Mutating a minibinder against a Rhodobacterales universal stress family protein

The surface covered by this 74-residue minibinder consisted of a short, tyrosine-bearing helix, the loop leading into it and one face of a longer helix, with charged side chains around the edges. The target was a universal stress family protein from Rhodobacterales, possibly a single domain of it. All structures and outcomes here came from computer prediction, without experimental checks.

Target sequence: MYKNILVPVAVDHGPHLGEVLGVARAVRAEGGTITVLTVAEAIPPYVSQYLPEGQDAKARDMIREELEGEFQDSPDVEVRVVTGHAGMTIVDFAKTHGVDCIVMHSHRPGLQDYFLGSTAARVVRHAPCSVHVVR

Starting binder: MRSRRALFTFIVRDERGNPAVREFRMSSSRARFLVASLEEVLEDSSFFRISDDVFLLRGRIRGKTIYLVIRLER

The predicted pose of the binder on its target:
């Protein structure tokens, strides 16, 4: 089983969060950690020039606070928020933090959408560790 | 998890009315935080829902008029 599990979630996560956490808990070794990671997209410079310095950090704090409130009934989960492109940032986080398993949802289901979404596809292709794609 | 995408059109009109227009795409969940951040710095800001999927933020800063148009995509 895995000692350092990463669960990437969108800021506006859907009803599938319980499913991905259930899988993460099922494959976690005793004493293992689960990190819920949200990637916040960076504001383009031509917009951010009108904002005070530290806007990205402020936005991450607001997102983290909201997510921490949602996970207060899950004390076994650490919440992290980072800025970047979703797929690349997830892969880079896994490399730099010694993640040995990524558990993520493939995409919201639809008739036309039985393939991996672009974020999940990039993660599966480039991850330095096992990837469990839910559904 | 998947977030819906949105097209953002950012328009800056200088003191002479000359426009600069940029477009970018981000997740729609990011839009809420961007609007809040801009509202903190814009004078006379107004946020409108133009249609089910289209929103407009308008305000002023440093003698310029700023428009941010947010169009939700599927």
């Amino acid at each position: 089983m895995y000692k350092n599990i990463l669960v990437p979630v969108a800021v506006d996560h859907g009803p599938h969060l319980g499913e991905v956490l259930g899988v993460a808990r099922a494959v976690r070794a005793e004493g293992g950690t689960i990190t819920v990671l949200t990637v916040a997209e960076a504001i383009p410079p031509y917009v951010s020039q009108y904002l005070p310095e530290g806007q990205d950090a402020k936005a991450r704090d607001m997102i983290r606070e909201e997510l921490e409130g949602e996970f207060q009934d899950s004390p076994d989960v650490e919440v992290r928020v980072v800025t970047g492109h979703a797929g690349m940032t997830i892969v880079d986080f896994a490399k730099t933090h010694g993640v040995d398993c990524i558990v993520m949802h493939s995409h919201r289901p639809g008739l036309q959408d039985y393939f991996l979404g672009s974020t999940a596809a990039r993660v599966v292709r480039h991850a330095p560790c096992s990837v469990h794609v839910v559904r | 998890m998947r977030s819906r995408r949105a097209l953002f059109t950012f328009i800056v009109r200088d003191e002479r009315g000359n426009p600069a227009v940029r477009e970018f795409r981000m997740s729609s969940s990011r839009a809420r935080f961007l609007v809040a951040s801009l509202e903190e710095v814009l004078e006379d800001s107004s946020f409108f829902r133009i249609s089910d999927d289209v929103f407009l933020l308008r305000g002023r800063i440093r003698g310029k008029t700023i428009y941010l148009v947010i169009r939700l995509e599927r």

The binder's first two strands and its helix made most of the starting contacts. Every mutation below was in the binder, and each design was built from and compared with the best design so far.

1. R4E+F24M+L34K was predicted to impair binding severely. No reliable complex emerged, leaving only the old contacts to reason from. Binder Phe24 had rested against target Pro44, Tyr46 and Val47, and binder Leu34 against target Ile43, while binder Arg4 had no lasting partner. Losing the ring or putting a charge beside Ile43 could each have been costly. The starting design was kept.

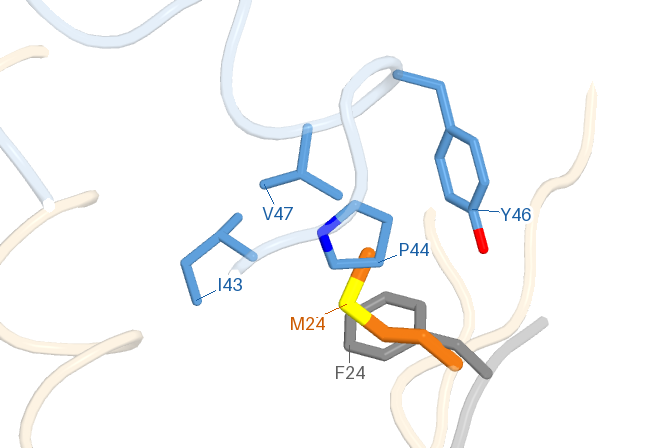
F24M overlaid on the earlier pose near target Pro44, Tyr46 and Val47, with the old side chain gray, the new one orange and target residues blue. In every panel, a dashed line is a polar contact in that particular model; only those that persist from model to model count as bonds in the text.

2. With L38W+I66L, the modelled interaction got much weaker, and the binder could not be placed reliably. Leu38 in its helix had touched target Leu51, and Ile66 in its last strand had touched target Tyr50. Both replacements were hydrophobic, so shape may have been the problem, perhaps that of the bulky indole. Neither was kept.

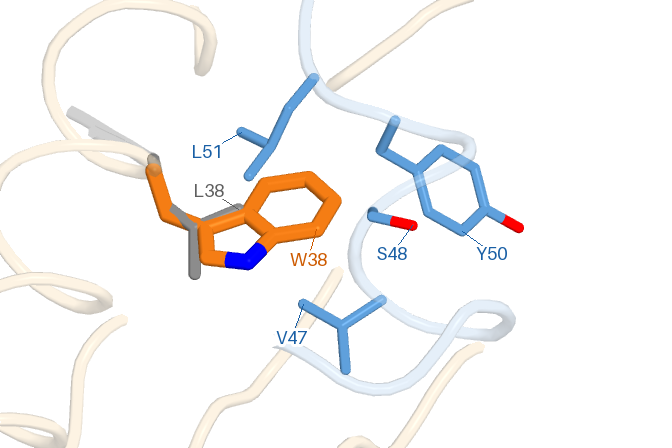
L38W overlaid on the earlier pose beside target Val47, Tyr50 and Leu51.

3. S37A+R71E was predicted to bind more tightly. Binder position 37 gave up its hydrogen bond to target Gln55 but stayed in contact, and binder Phe33, a turn away, picked up target Ala59. Binder position 71 had no persistent contact before or after. Alanine's preference for helices may have outweighed the lost bond, although the mutations were not tested separately. Both were carried forward.

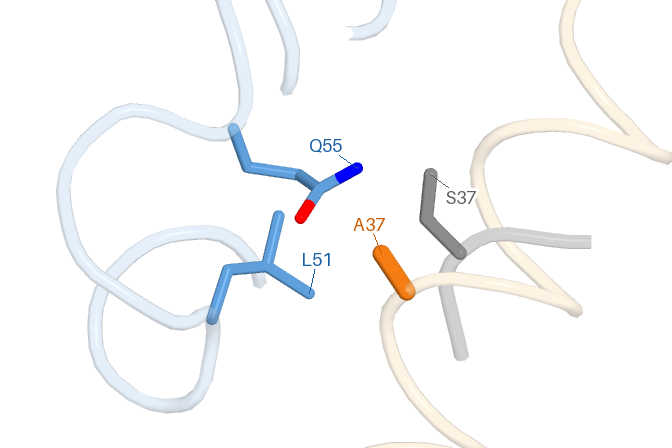
S37A with target Leu51 and Gln55.

4. F24L+F33L+A37V made the modelled interaction far weaker and was dropped. There was no dependable structure to inspect. Binder Phe24 had covered target Pro44, Tyr46 and Val47, binder Phe33 had covered target Ala59, Met62 and Ile63, and binder Ala37 had met target Gln55. Leucines offer less surface than aromatic rings, and valine is a poorer helix former than alanine, so any of the three could have contributed.

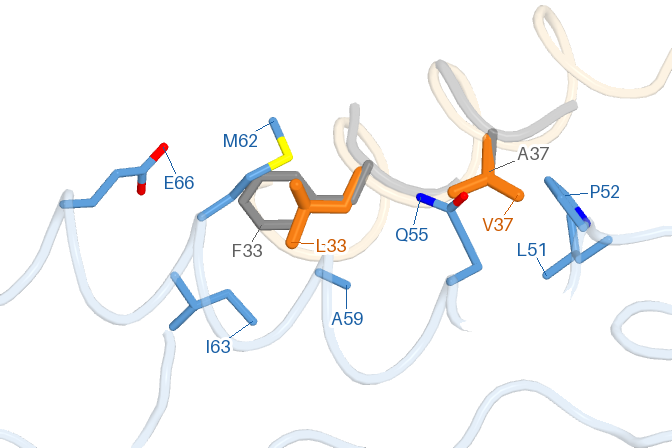
F33L+A37V overlaid on the earlier pose near target Gln55, Ala59, Met62 and Ile63.

5. R5K+R22K left predicted binding about the same. On the binder's first two strands, Lys5 preserved the salt bridge to target Glu41 and Lys22 still lay against target Tyr46. Binder Met1 gained target His16, while binder Phe33 lost target Ala59. A long, positive side chain seemed sufficient at both positions, and the best design so far stood.

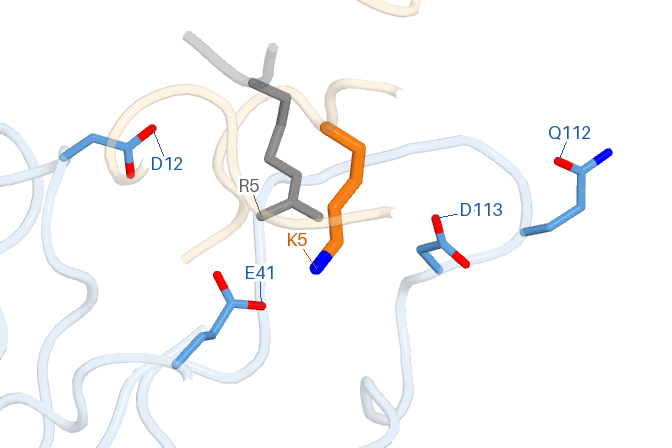
R5K with target Asp12 and Glu41.

6. M1V+L38V was predicted to bind far more weakly and yielded no trustworthy complex. Binder Met1 had only grazed target Asp12, His13 and Gly14, which made the loss of binder Leu38 the likelier cause. Valine is shorter and branches close to the backbone, so it may have fallen short of target Leu51 or unsettled the binder's helix. The pair was discarded.

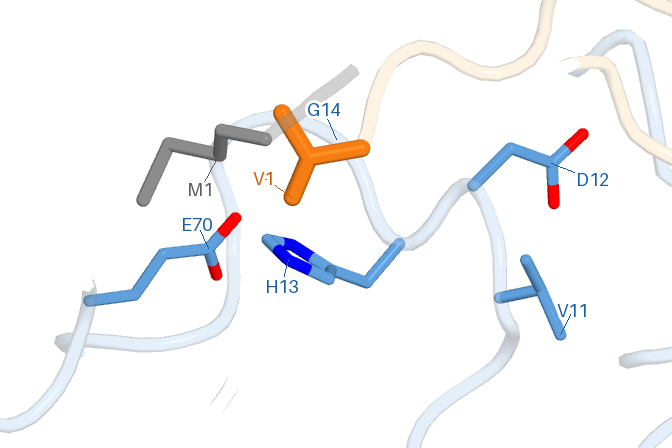
M1V overlaid on the earlier pose near target Asp12, His13 and Gly14.

7. For S3R+E40V, the modelled interaction weakened sharply, and no binding arrangement was convincing. Binder Ser3 had brushed target Asp12, and binder Glu40 had formed a salt bridge with target Lys58. Valine could not supply that charge and would suit the helix less well, though the new arginine could also have interfered. Neither mutation was retained.

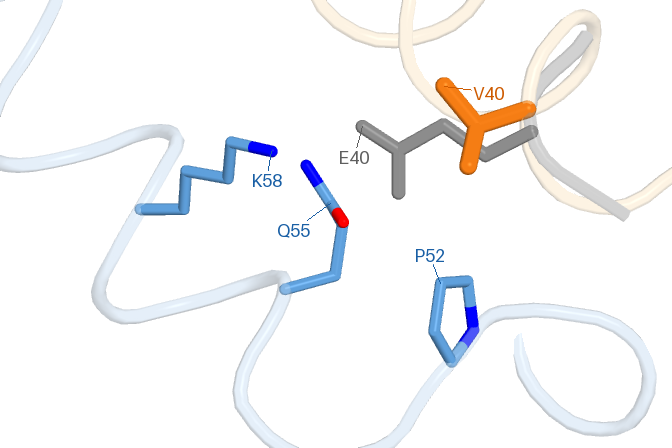
E40V overlaid on the earlier pose near target Gln55 and Lys58.

8. F24Y+R30M was predicted to improve binding greatly. Binder Arg30 had touched target Ile43 and hydrogen-bonded to the backbone of target Glu41, whereas Met30 lay against target Ala59. Binder Tyr24 kept target Pro44 and Val47 but left Tyr46, which binder Val12 picked up. Binder Phe33 gained target Gln55 and Lys58, while binder Glu23 lost its backbone hydrogen bond to target Tyr46 and binder Met26 lost target Glu41 and Ile43. Removing a charge from a largely nonpolar patch may have let the helix settle better, but tyrosine's share was unknown. This became the best design so far.

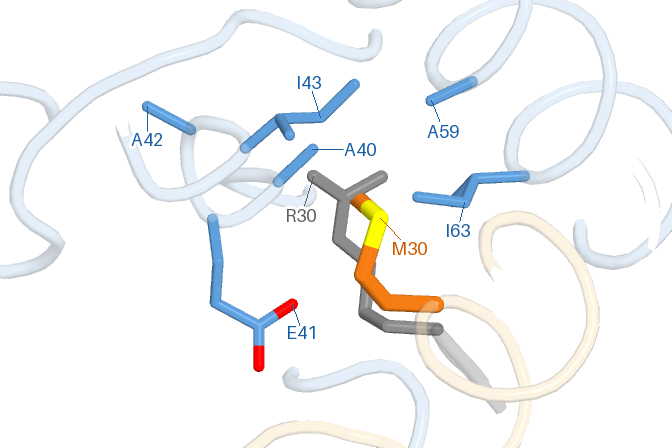
R30M with target Glu41, Ile43, Ala59 and Ile63.

9. S27P+S29L+R62Q strengthened the modelled interaction. At the start of the binder's helix, Ser29 had only skimmed target Val11, Met62 and Glu66, whereas Leu29 made fuller contact with them and reached target Ile63. Binder Pro27 traded serine's backbone hydrogen bond to target Glu41 for contact with target Val11 and Asp12. Binder Gln62 stayed against target Tyr50 without arginine's bond to the backbone of target Gln49. The added nonpolar contact plausibly outweighed the lost bonds, and all three mutations were carried forward.

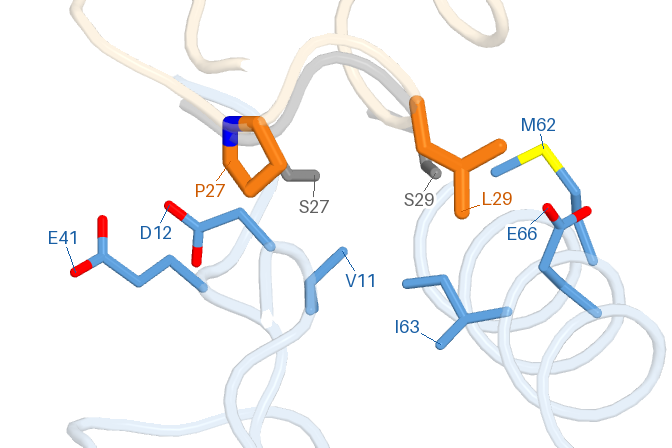
S27P+S29L with target Val11, Asp12, Met62, Ile63 and Glu66.

10. V12I+F33M was predicted to bind more weakly and was set aside. Binder Ile12 met target Tyr46 and Tyr50 just as valine had. Binder Met33 kept target Ala59 and Met62 and gained Ile43, but lost Gln55 and Lys58. Nearby, binder Pro27, Leu29 and Met30 lost target Asp12, Glu66 and Ala59, respectively. This suggested that the rigid ring at position 33 had helped seat the whole helix.

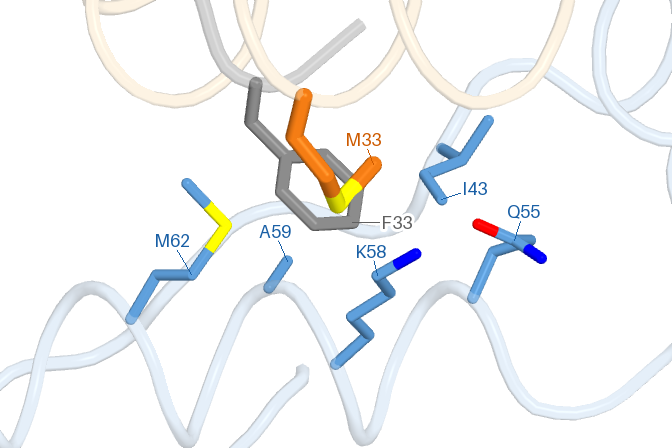
F33M with target Ile43, Gln55, Lys58, Ala59 and Met62.

11. L29S+M30R+Q62R, which restored three starting residues, was predicted to impair binding heavily. Binder Arg30 and Arg62 regained their hydrogen bonds to the backbone of target Glu41 and Gln49. However, binder Ser29 held none of leucine's contacts, position 30 lost target Ala59, and binder Pro27 lost target Asp12. The recovered bonds apparently could not replace the nonpolar contacts, and the reversions were rejected.

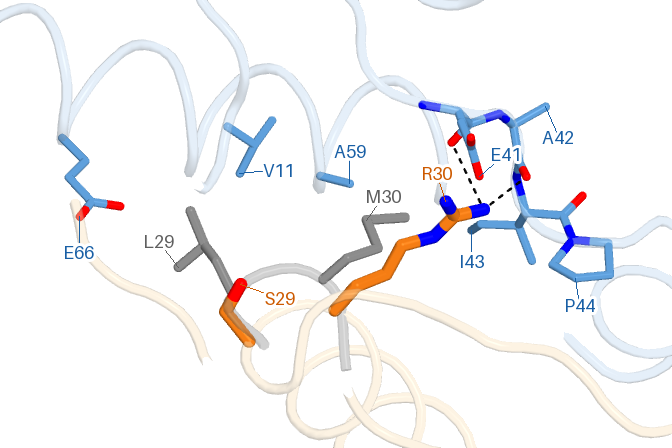
L29S+M30R with target Val11, Glu41, Ala59 and Glu66.

12. The modelled interaction got weaker with R5D+V12S+R32F. Binder Arg5 had by then paired with target Asp12, so aspartate replaced a salt bridge with neighboring negative charges. Binder Ser12 only grazed target Tyr46 and Tyr50, and binder position 32 had no stable partner either way. Binder Phe8 gained target Val47, while binder Pro27 lost target Asp12. Repulsion and poorer cover of the tyrosines were both plausible causes, and nothing was kept.

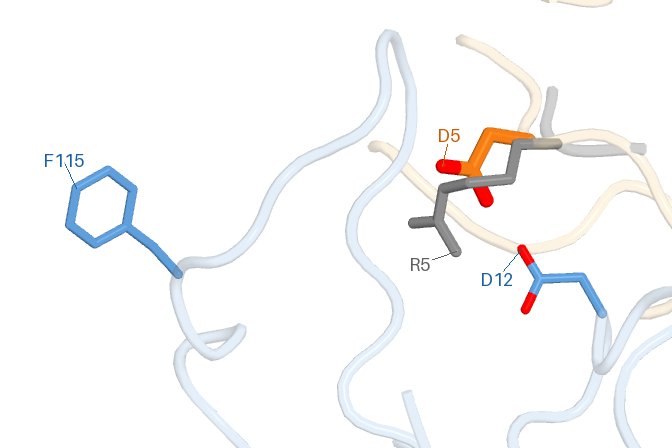
R5D with target Asp12 and Phe115.

13. R22Q+L34A+I66S was predicted to bind much more weakly, with no credible placement on the target. Binder Arg22 had lain against target Tyr46, binder Leu34 against target Ile43, and binder Ile66 only lightly against target Tyr50. Every replacement was smaller, which may have left gaps at the interface or in the binder's own core. The best design so far remained.

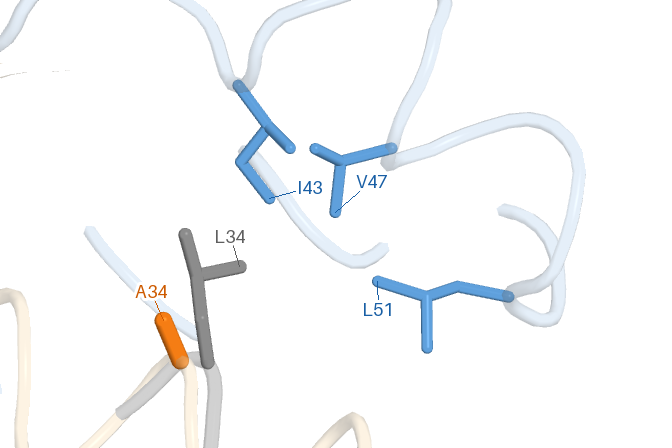
L34A overlaid on the earlier pose near target Ile43, Val47 and Leu51.

14. L38N+I61E also weakened the modelled interaction drastically, leaving the binder's position uncertain. Binder Leu38 and Ile61 had covered target Leu51 and Tyr50, respectively. An amide and a carboxylate are costly to remove from water without polar partners, which probably made them poor matches for this patch. Both were dropped.

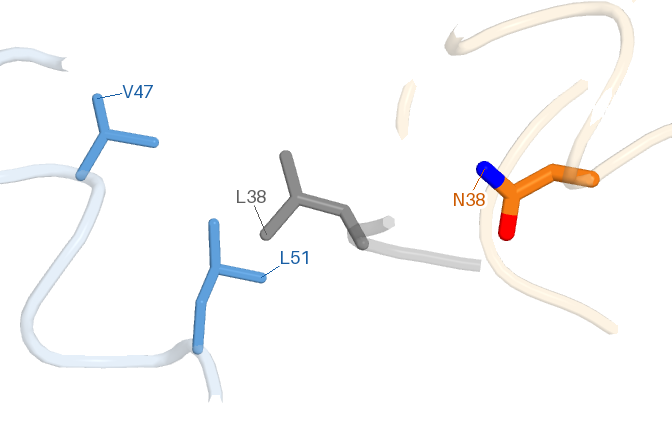
L38N overlaid on the earlier pose beside target Val47 and Leu51.

15. Predicted binding hardly changed with L38F+S51A. Binder Phe38 kept target Leu51 and reached Val47 and Tyr50, but binder Ile61 lost target Tyr50, so the gain may have been offset. Binder position 51 made no regular contact in either form. A larger side chain could therefore fit at position 38, at least in this background, but the design was not adopted.

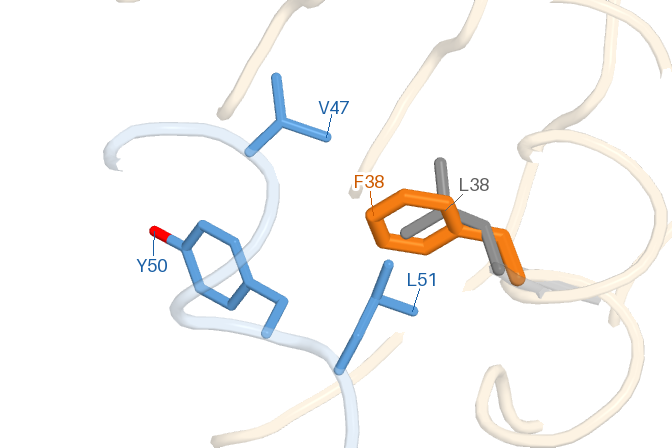
L38F with target Val47, Tyr50 and Leu51.

16. F10M+A20T made no real difference to the modelled interaction. On the binder's first strand, Met10 preserved phenylalanine's contacts with target Tyr46, Val47 and Tyr50. Binder Thr20 drew closer to target Tyr46 and formed a backbone hydrogen bond with it. Binder Arg2 gained a salt bridge to target Glu66, and binder Phe8 and Ile66 gained target Val47 and Tyr50, respectively. Why these additions brought no benefit was unclear, and the best design so far stayed.

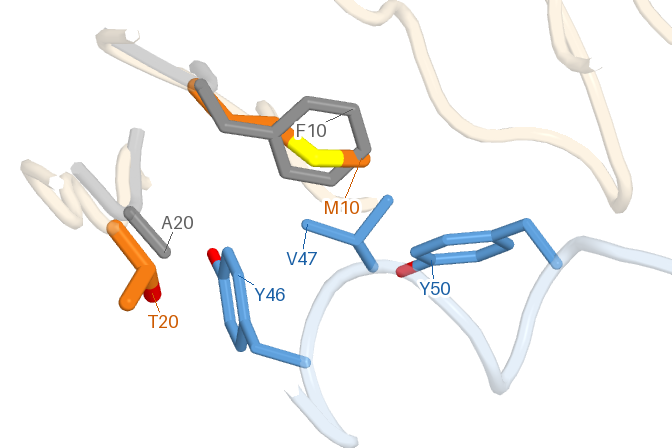
F10M+A20T with target Tyr46, Val47 and Tyr50.

17. A20V+P27S+L29R was predicted to impair binding. Binder Arg29 kept target Val11 and Met62 and formed a salt bridge with Glu66, but lost Ile63. Binder Ser27 returned to hydrogen bonding with target Glu41, giving up Val11 and Asp12, and binder Arg5 lost its salt bridge to target Asp12. Binder Val20 and Met26 gained contact with target Tyr46 and Pro44, respectively. Proline and leucine seemed the better pair here, and these mutations were not kept.

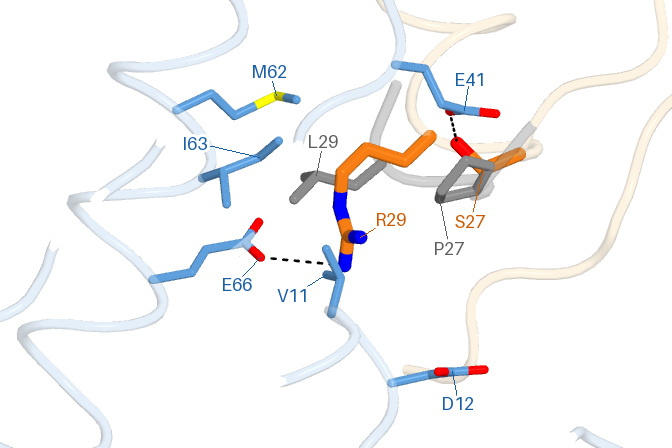
P27S+L29R with target Val11, Asp12, Glu41, Met62, Ile63 and Glu66.

The best design overall was design 9, carrying F24Y+S27P+S29L+R30M+S37A+R62Q+R71E. Its interface was modelled with confidence, and it was predicted to bind far more tightly than the starting design.

Final binder: MRSRRALFTFIVRDERGNPAVREYRMPSLMARFLVAALEEVLEDSSFFRISDDVFLLRGRIQGKTIYLVIELER

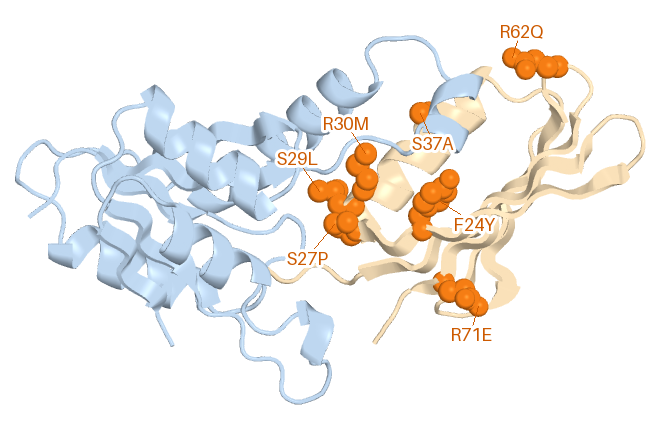
The whole final complex, with the target pale blue, the binder pale orange and side chains that differ from the start as orange spheres.

Taken together, the predictions favored nonpolar cover of two target patches, although every design combined mutations, so single-position preferences remained inferences. Against target Val11, Ala59, Met62 and Ile63, they favored proline at binder position 27, leucine at 29, methionine at 30 and phenylalanine at 33, with a small alanine farther along the helix at 37. Against target Ile43, Pro44, Tyr46, Val47, Tyr50 and Leu51, they favored an aromatic ring at binder position 24, phenylalanine or methionine at 10, valine at 12, leucine at 34, leucine or phenylalanine at 38, and isoleucine at 61.

At the edges, the predictions favored a positive side chain at binder position 5, near target Asp12 or Glu41, and keeping binder Glu40, although its salt bridge was absent from the final model. They argued against shrinking the main hydrophobic side chains, putting charged or polar groups in their place, and trading their contacts for extra hydrogen bonds or salt bridges.